The target was an HPr domain-containing protein from Exiguobacterium: MEKTYHVTVERGFATLLTRCAHFALAHNVVIRLDSFRLEPTPEALVEALALPIGTHTELRLTVNDDSTVDEFERFLSTYQL

The starting binder was a nanobody (VHH), numbered sequentially along its chain: QVQLQESGGGLVQAGGSLRLSCTTSGLISSILSISWFRQAPGEEREFVGAIVLGDGGTDYADSVKGRFTISRDNAKNTFYLQMNSLKTEDTAVYYCAALVNVYPGGMRAKLYWGQGTQVTVSS

Here is the predicted structure of the unmutated complex.
Amino acid sequence: MEKTYHVTVERGFATLLTRCAHFALAHNVVIRLDSFRLEPTPEALVEALALPIGTHTELRLTVNDDSTVDEFERFLSTYQL
Amino acid sequence: QVQLQESGGGLVQAGGSLRLSCTTSGLISSILSISWFRQAPGEEREFVGAIVLGDGGTDYADSVKGRFTISRDNAKNTFYLQMNSLKTEDTAVYYCAALVNVYPGGMRAKLYWGQGTQVTVSS
């Protein structure tokens, strides 16, 4: 199952990227941020922060677990989807 | 530069509790997150959990969720990993890691690792 989210981030883009990288690690999942594939590895923590800062980002989460989707959506609620 | 030092490891019986500390020093204002990882002999380093300093959000690996909690000392730059209901499979060297922005005026990150502290859970 793949779910797509559109987020607008005017401030705190580094925080969002860092949270996504930790979420990927915590759940052993891949999160796509536009064309970038955020792997569940420590190296991805570093690589995510090299991405260009943007105000509109498409996040794609691919999982088969509803509880993981619910957790991701709770995290995203702090960024005013 | 950021320096990390873990402490609090040791031997504990299954079902017991232990609290690890990660003391940070240096350019603490540049830290984006503090993470805990662990590594058992012959295995790859495994993510345990993290706290993101920008929003205080925490994330935990499914294997430890509900048993482990990350917290921060208000007065100091020390982070804790509280480990409850320990199991023998929690035996590992535990590392803290800091994700640090090393480029003023931009965004370039580096991951700094502590030296590790041994946790042994006996049955």

All structures and binding outcomes below were computed, not measured.

According to the model, S33G with L111F likely diminished binding greatly relative to the starting design, which served as the reference. In CDR1, Ser33 had packed against and hydrogen-bonded to target His22, which glycine only grazed. In CDR3, Leu111 had rested on target Leu45, whereas phenylalanine met target Leu25 and Pro42. Binder Arg108 gained a salt bridge to target Glu47, but binder Asp59 lost its bridge to target Arg19.

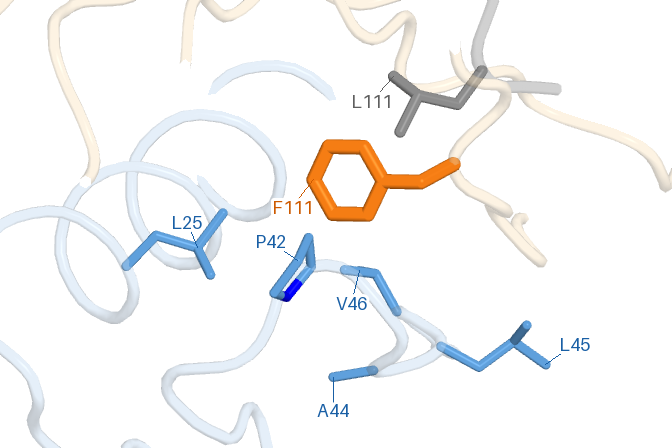
L111F is shown near target Leu25, Pro42 and Leu45, with the old side chain gray, the new one orange and target residues blue. The close-ups each come from a single predicted structure, whose polar contacts are dashed; a bond that most other predictions lack is treated as absent in the text.

The predicted binding outcome for S33D with G57P was a large loss. No reliable pose emerged. Aspartate removed the hydroxyl beside target His22, and proline may have strained CDR2 where the flexible Gly57 had skirted target Arg19.

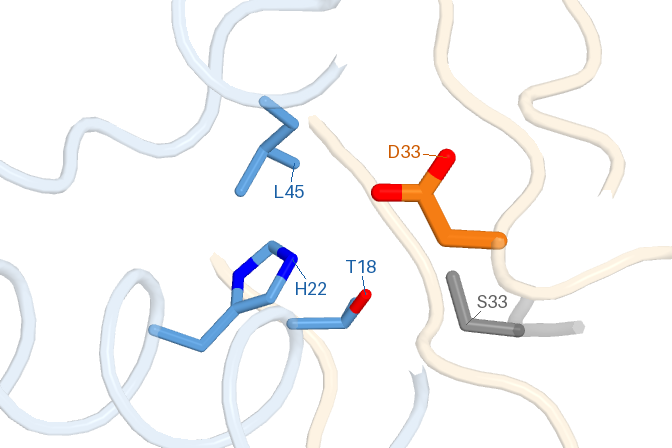
S33D is shown near target Thr18, His22 and Leu45.

The variant carrying D55T and L99S was computed to be strongly destabilizing for binding. In CDR2, Asp55 had formed a salt bridge with target Arg19 and a hydrogen bond with target Tyr79; threonine kept neither. In CDR3, Leu99 had covered target Leu45, Val46 and Leu49, a hydrophobic patch that the small, polar serine hardly reached. The pose also shifted.

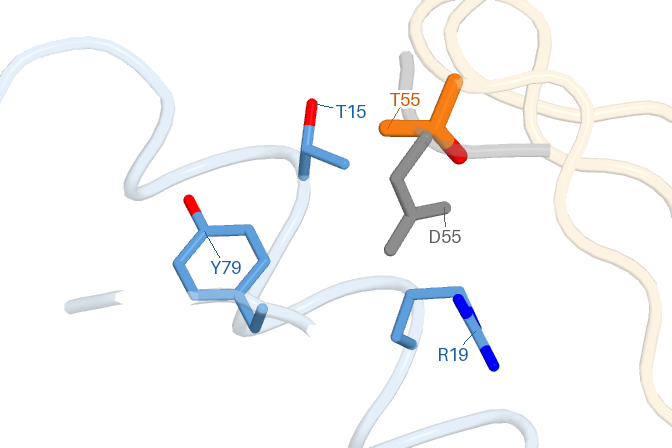
D55T is shown near target Thr15, Arg19 and Tyr79.

With A50K and D55L, affinity was expected to fall sharply. The complex could not be modelled with confidence. Lysine put a long cation where binder Ala50 had sat against target His22, and leucine removed an acidic partner of target Arg19, so both CDR2 swaps plausibly suited that arginine poorly.

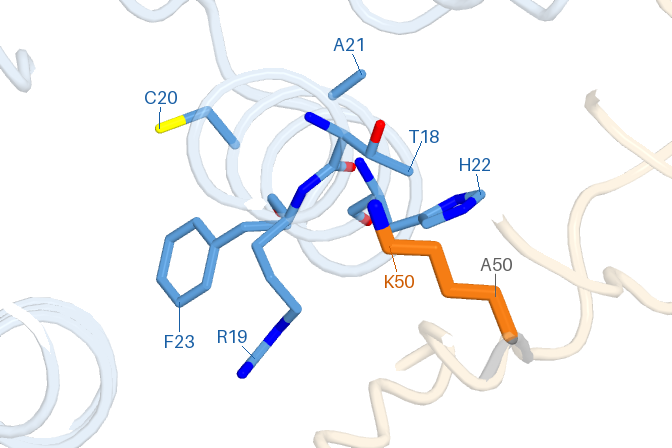
A50K is laid onto the reference pose near target Thr18, Arg19 and His22.

With D59E and L111A, the binder was predicted to bind far less avidly. Its placement was uncertain. In CDR2, Asp59 had paired with target Arg19 and leaned on target His22. Glutamate kept the charge but lengthened the reach, while alanine at 111 offered little surface to target Leu45.

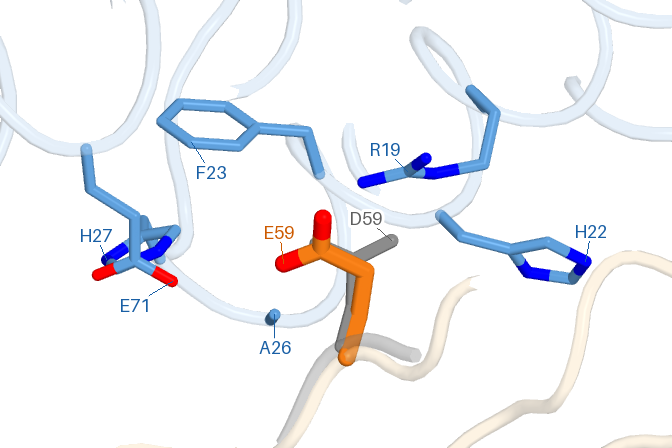
D59E is laid onto the reference pose near target Arg19, His22 and Glu71.

On adoption of G54T and M107Y, the target was expected to be held more tightly. In CDR2, Gly54 had only brushed target Thr15, whereas threonine hydrogen-bonded to it. In CDR3, tyrosine gave up the packing of Met107 against target Ala14 and Leu49, retaining only light contact. The new hydrogen bond may have outweighed packing lost here and elsewhere, though neither swap was tested alone. Both were carried into the new reference.

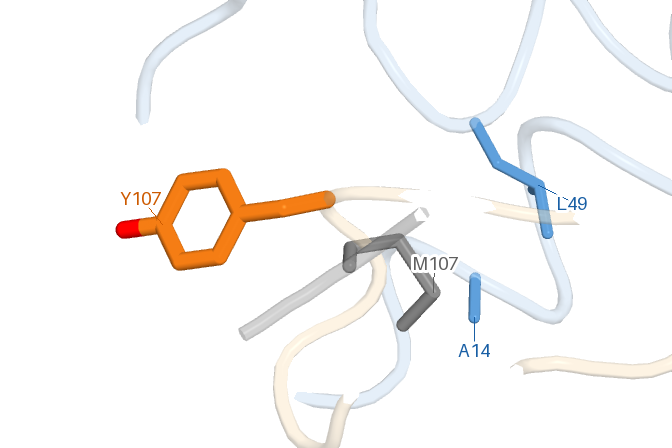
M107Y is shown near target Ala14 and Leu49.

By the model's account, G57P with L99F likely weakened binding severely against this reference. No dependable pose was found. Phenylalanine may have been too bulky where Leu99 had fitted against target Leu45 and Val46, but the backbone restriction of Pro57 could equally have been responsible.

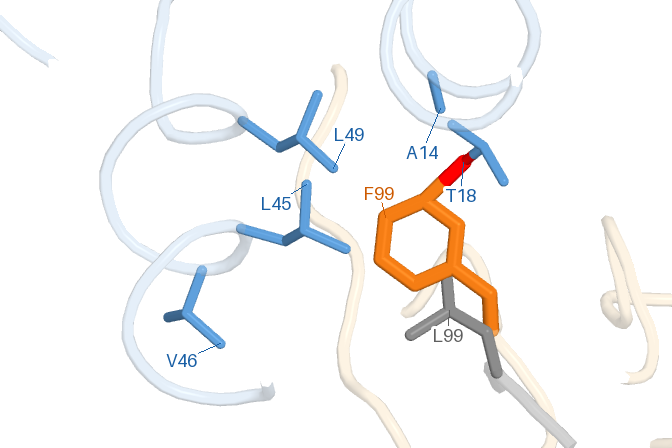
L99F is shown near target Leu45, Val46 and Leu49.

For A50G with Y107D, the computed binding outcome was a gain. Glycine relinquished most of alanine's contact with target His22, and Asp107 had no steady partner. However, binder Phe47 now reached target His22, binder Phe37 met target Leu45, and binder Val52 regained target Thr18. Removing a methyl group perhaps let the two framework rings settle closer. This variant became the reference.

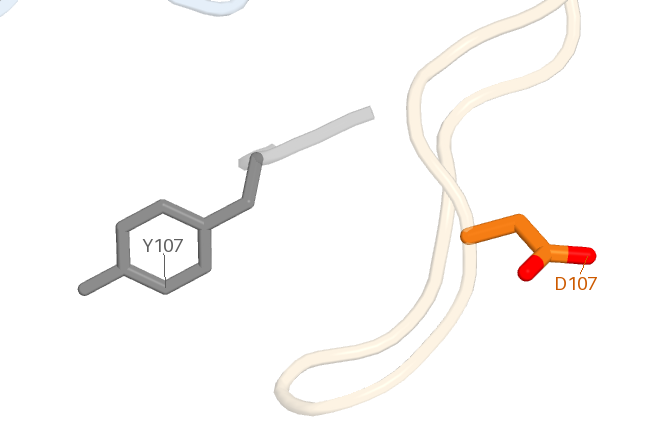
Y107D is shown with the old binder laid onto the new pose and no target residue near enough to draw.

The pair G57M and L111Y was predicted to destabilize binding markedly. Without a trustworthy pose, the cause remained unclear. Methionine cost CDR2 a flexible glycine, and tyrosine brought a larger, partly polar ring to where Leu111 had fitted against target Pro42 and Leu45.

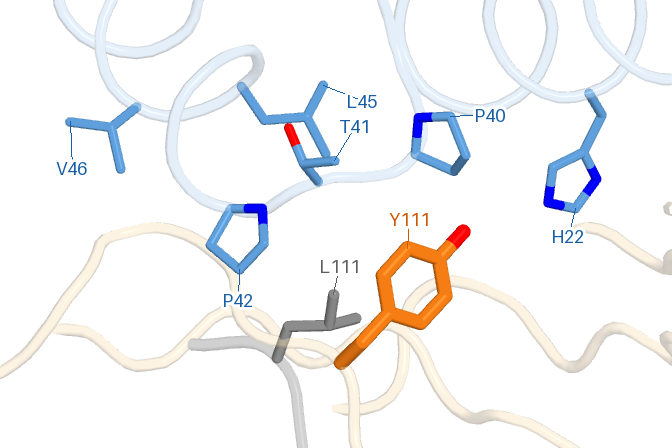
L111Y is shown near target Pro42, Leu45 and Val46.

Given L32A and V52F, modelled affinity decreased steeply. The new contacts could not be assigned. In the reference, Leu32 of CDR1 spanned target Ala14, Thr18 and Leu49, and Val52 of CDR2 lay against target Thr18 and Arg19. Alanine may have left a gap, and phenylalanine may have crowded the target helix.

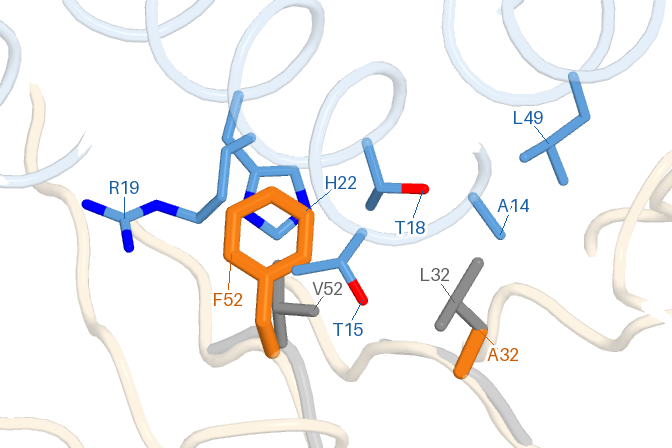
V52F and L32A are laid onto the reference pose near target Ala14, Thr18, Arg19 and Leu49.

With V52W and T58E, the binder was expected to engage the target much less avidly. The pose was again unresolved. A second aromatic replacement for Val52 was consistent with limited room beside target Thr18 and Arg19, although the charge added at binder position 58, previously at the fringe of the interface, could also have contributed.

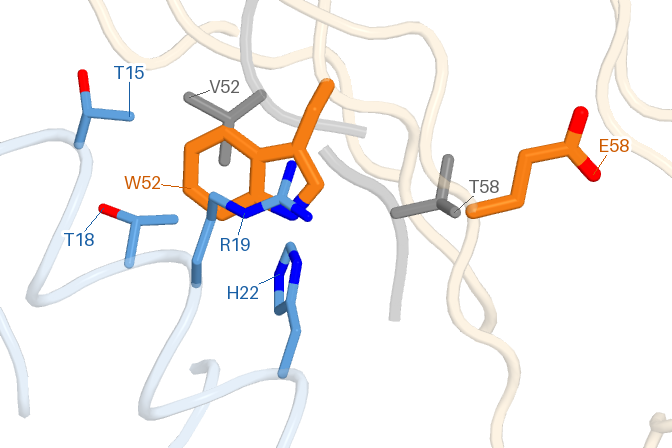
V52W and T58E are shown near target Thr15, Thr18, Arg19 and His22.

With L32T and I34V in place, the target was predicted to be held more weakly. Position 34 of CDR1 only skimmed target His22 with either side chain. Thr32 lost leucine's packing and merely grazed target Thr18, suggesting that this position needed a longer hydrophobic group.

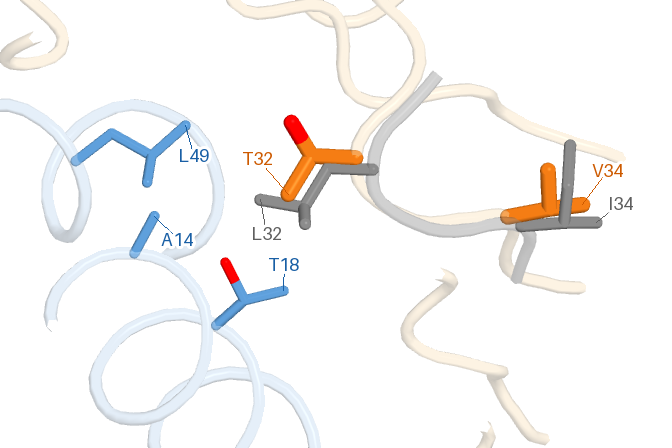
L32T and I34V are shown with target Ala14, Thr18 and Leu49.

The model indicated that G50A with N101S likely diminished binding. The restored alanine again pressed on target His22, while binder Phe47 lost that histidine and binder Phe37 lost target Leu45. This reversal supported the idea that Gly50 made room for the rings. Position 101 of CDR3 made only marginal contact before and after, but its influence could not be excluded.

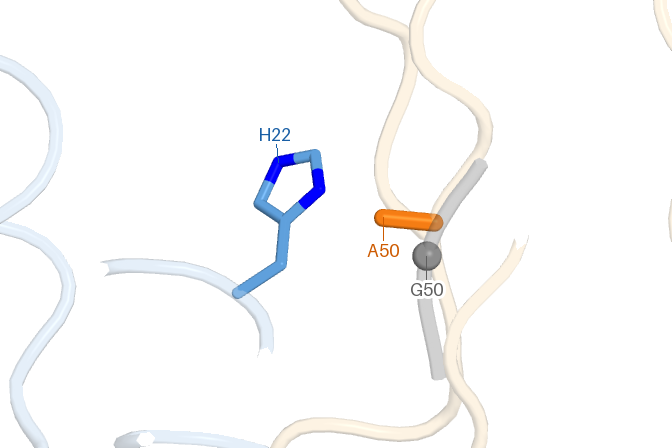
G50A is shown beside target His22.

Against the reference, the predicted binding outcome for I51E with L99I was a loss. Ile99 kept target Leu45 but no longer packed against Val46 or Leu49 beside it, suggesting that branching close to the backbone suited the patch poorly. Glu51 of CDR2, like isoleucine before it, scarcely met the target. The hydrogen bond from binder Ser33 and the salt bridge from binder Asp59 also disappeared.

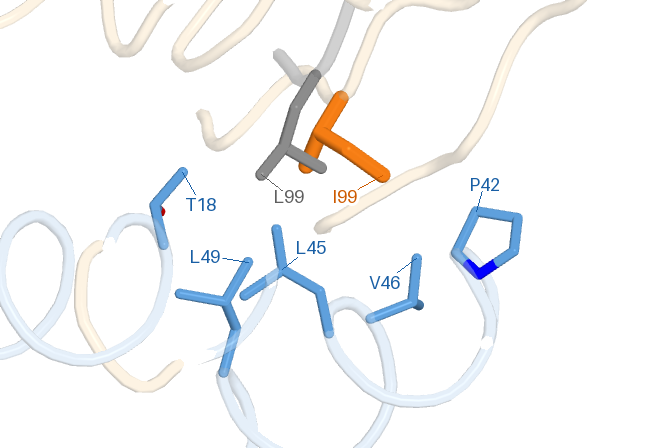
L99I is shown near target Leu45, Val46 and Leu49.

The variant combining V52D and D55Q was computed to be highly destabilizing for binding. It gave no credible pose. Glutamine could not preserve the salt bridge to target Arg19, and an acid at binder position 52 apparently did not compensate, perhaps because it replaced a nonpolar packing surface.

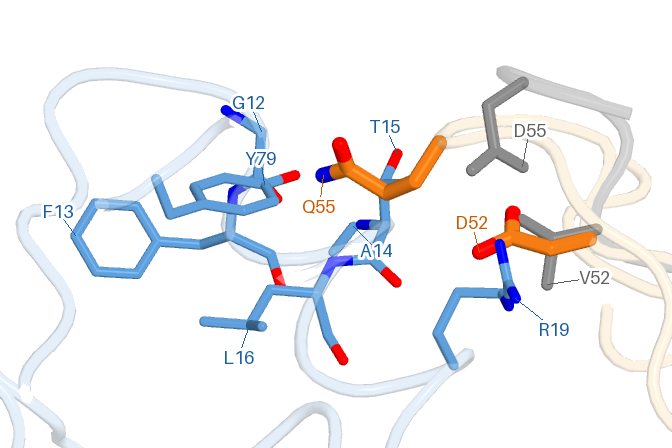
V52D and D55Q are laid onto the reference pose near target Thr15, Arg19 and Tyr79.

With T54E and D59S, affinity was expected to decrease. Glu54 still hydrogen-bonded to target Thr15, and Ser59 still lay against target His22, but serine could not form the salt bridge to target Arg19. That loss seemed the likeliest cause, and a new hydrogen bond from binder Ser35 to target His22 evidently fell short of offsetting it.

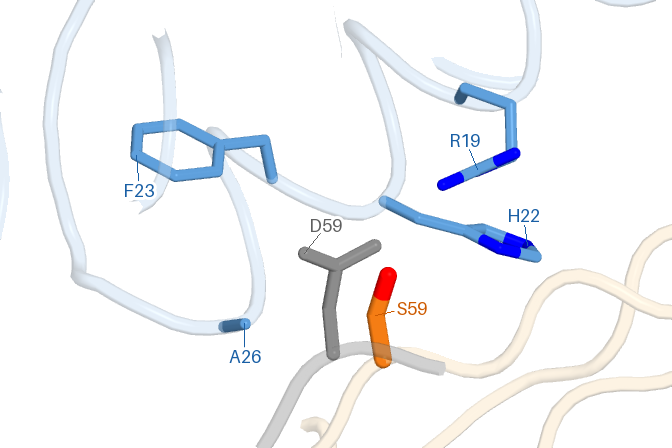
D59S is shown near target Arg19 and His22.

Carrying L32I and L111V, the binder was predicted to bind far less avidly. Ile32 only brushed target Ala14 and Thr18, and Val111 only brushed target Pro42 and Val46, whereas both leucines had packed firmly. Both swaps preserved hydrophobicity, so shape and reach appeared to matter too.

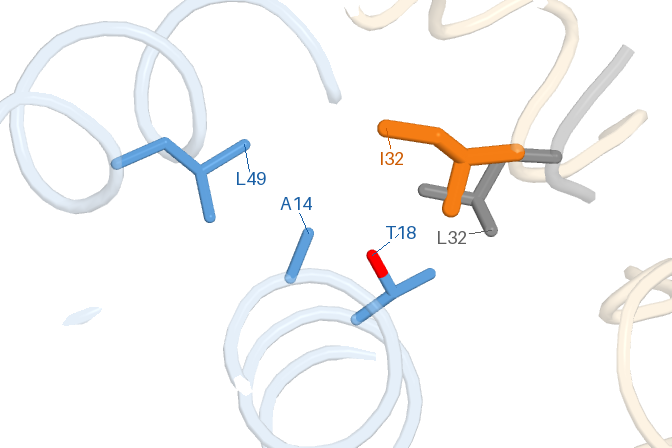
L32I is shown near target Ala14, Thr18 and Leu49.

The best design overall carried A50G, G54T and M107D, the last by way of tyrosine. Its interface was modelled with confidence, and it was predicted to bind far better than the starting design.

Its sequence was: QVQLQESGGGLVQAGGSLRLSCTTSGLISSILSISWFRQAPGEEREFVGGIVLTDGGTDYADSVKGRFTISRDNAKNTFYLQMNSLKTEDTAVYYCAALVNVYPGGDRAKLYWGQGTQVTVSS

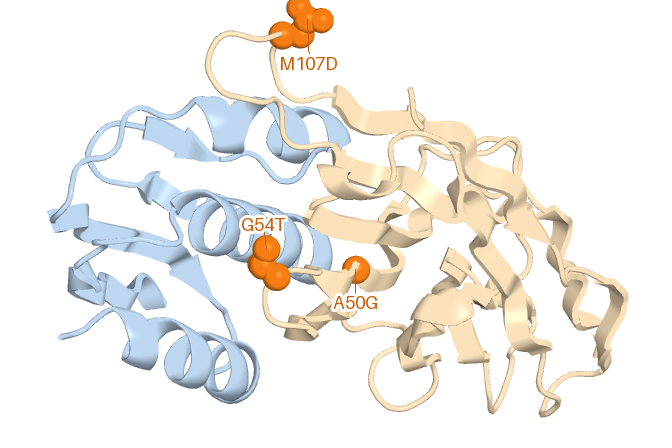
The final complex is shown with the target pale blue, the binder pale orange and the side chains that differ from the start as orange spheres.

For this target, the predictions favored hydrophobic cover beside a cluster of polar contacts. Binder leucines at 32, 99 and 111, aided by Phe37, Ala109 and Trp113, covered the surface formed by target Ala14, Pro42, Leu45, Val46 and Leu49. Target Arg19 was best served by binder aspartates at 55 and 59 with a compact Val52 alongside, and target Thr15 by a hydrogen-bonding partner such as binder Thr54. Around target His22, the favored binder residues were Ser33 for hydrogen bonding, Phe47 for packing and Gly50 for room. Binder position 107 needed no steady contact.

Although paired swaps left individual effects uncertain, the predictions argued against neutralizing the binder's aspartates at 55 and 59, shortening or reshaping its three leucines, replacing Ser33 or Gly57, enlarging residue 50, and placing aromatic rings at 52, 99 or 111.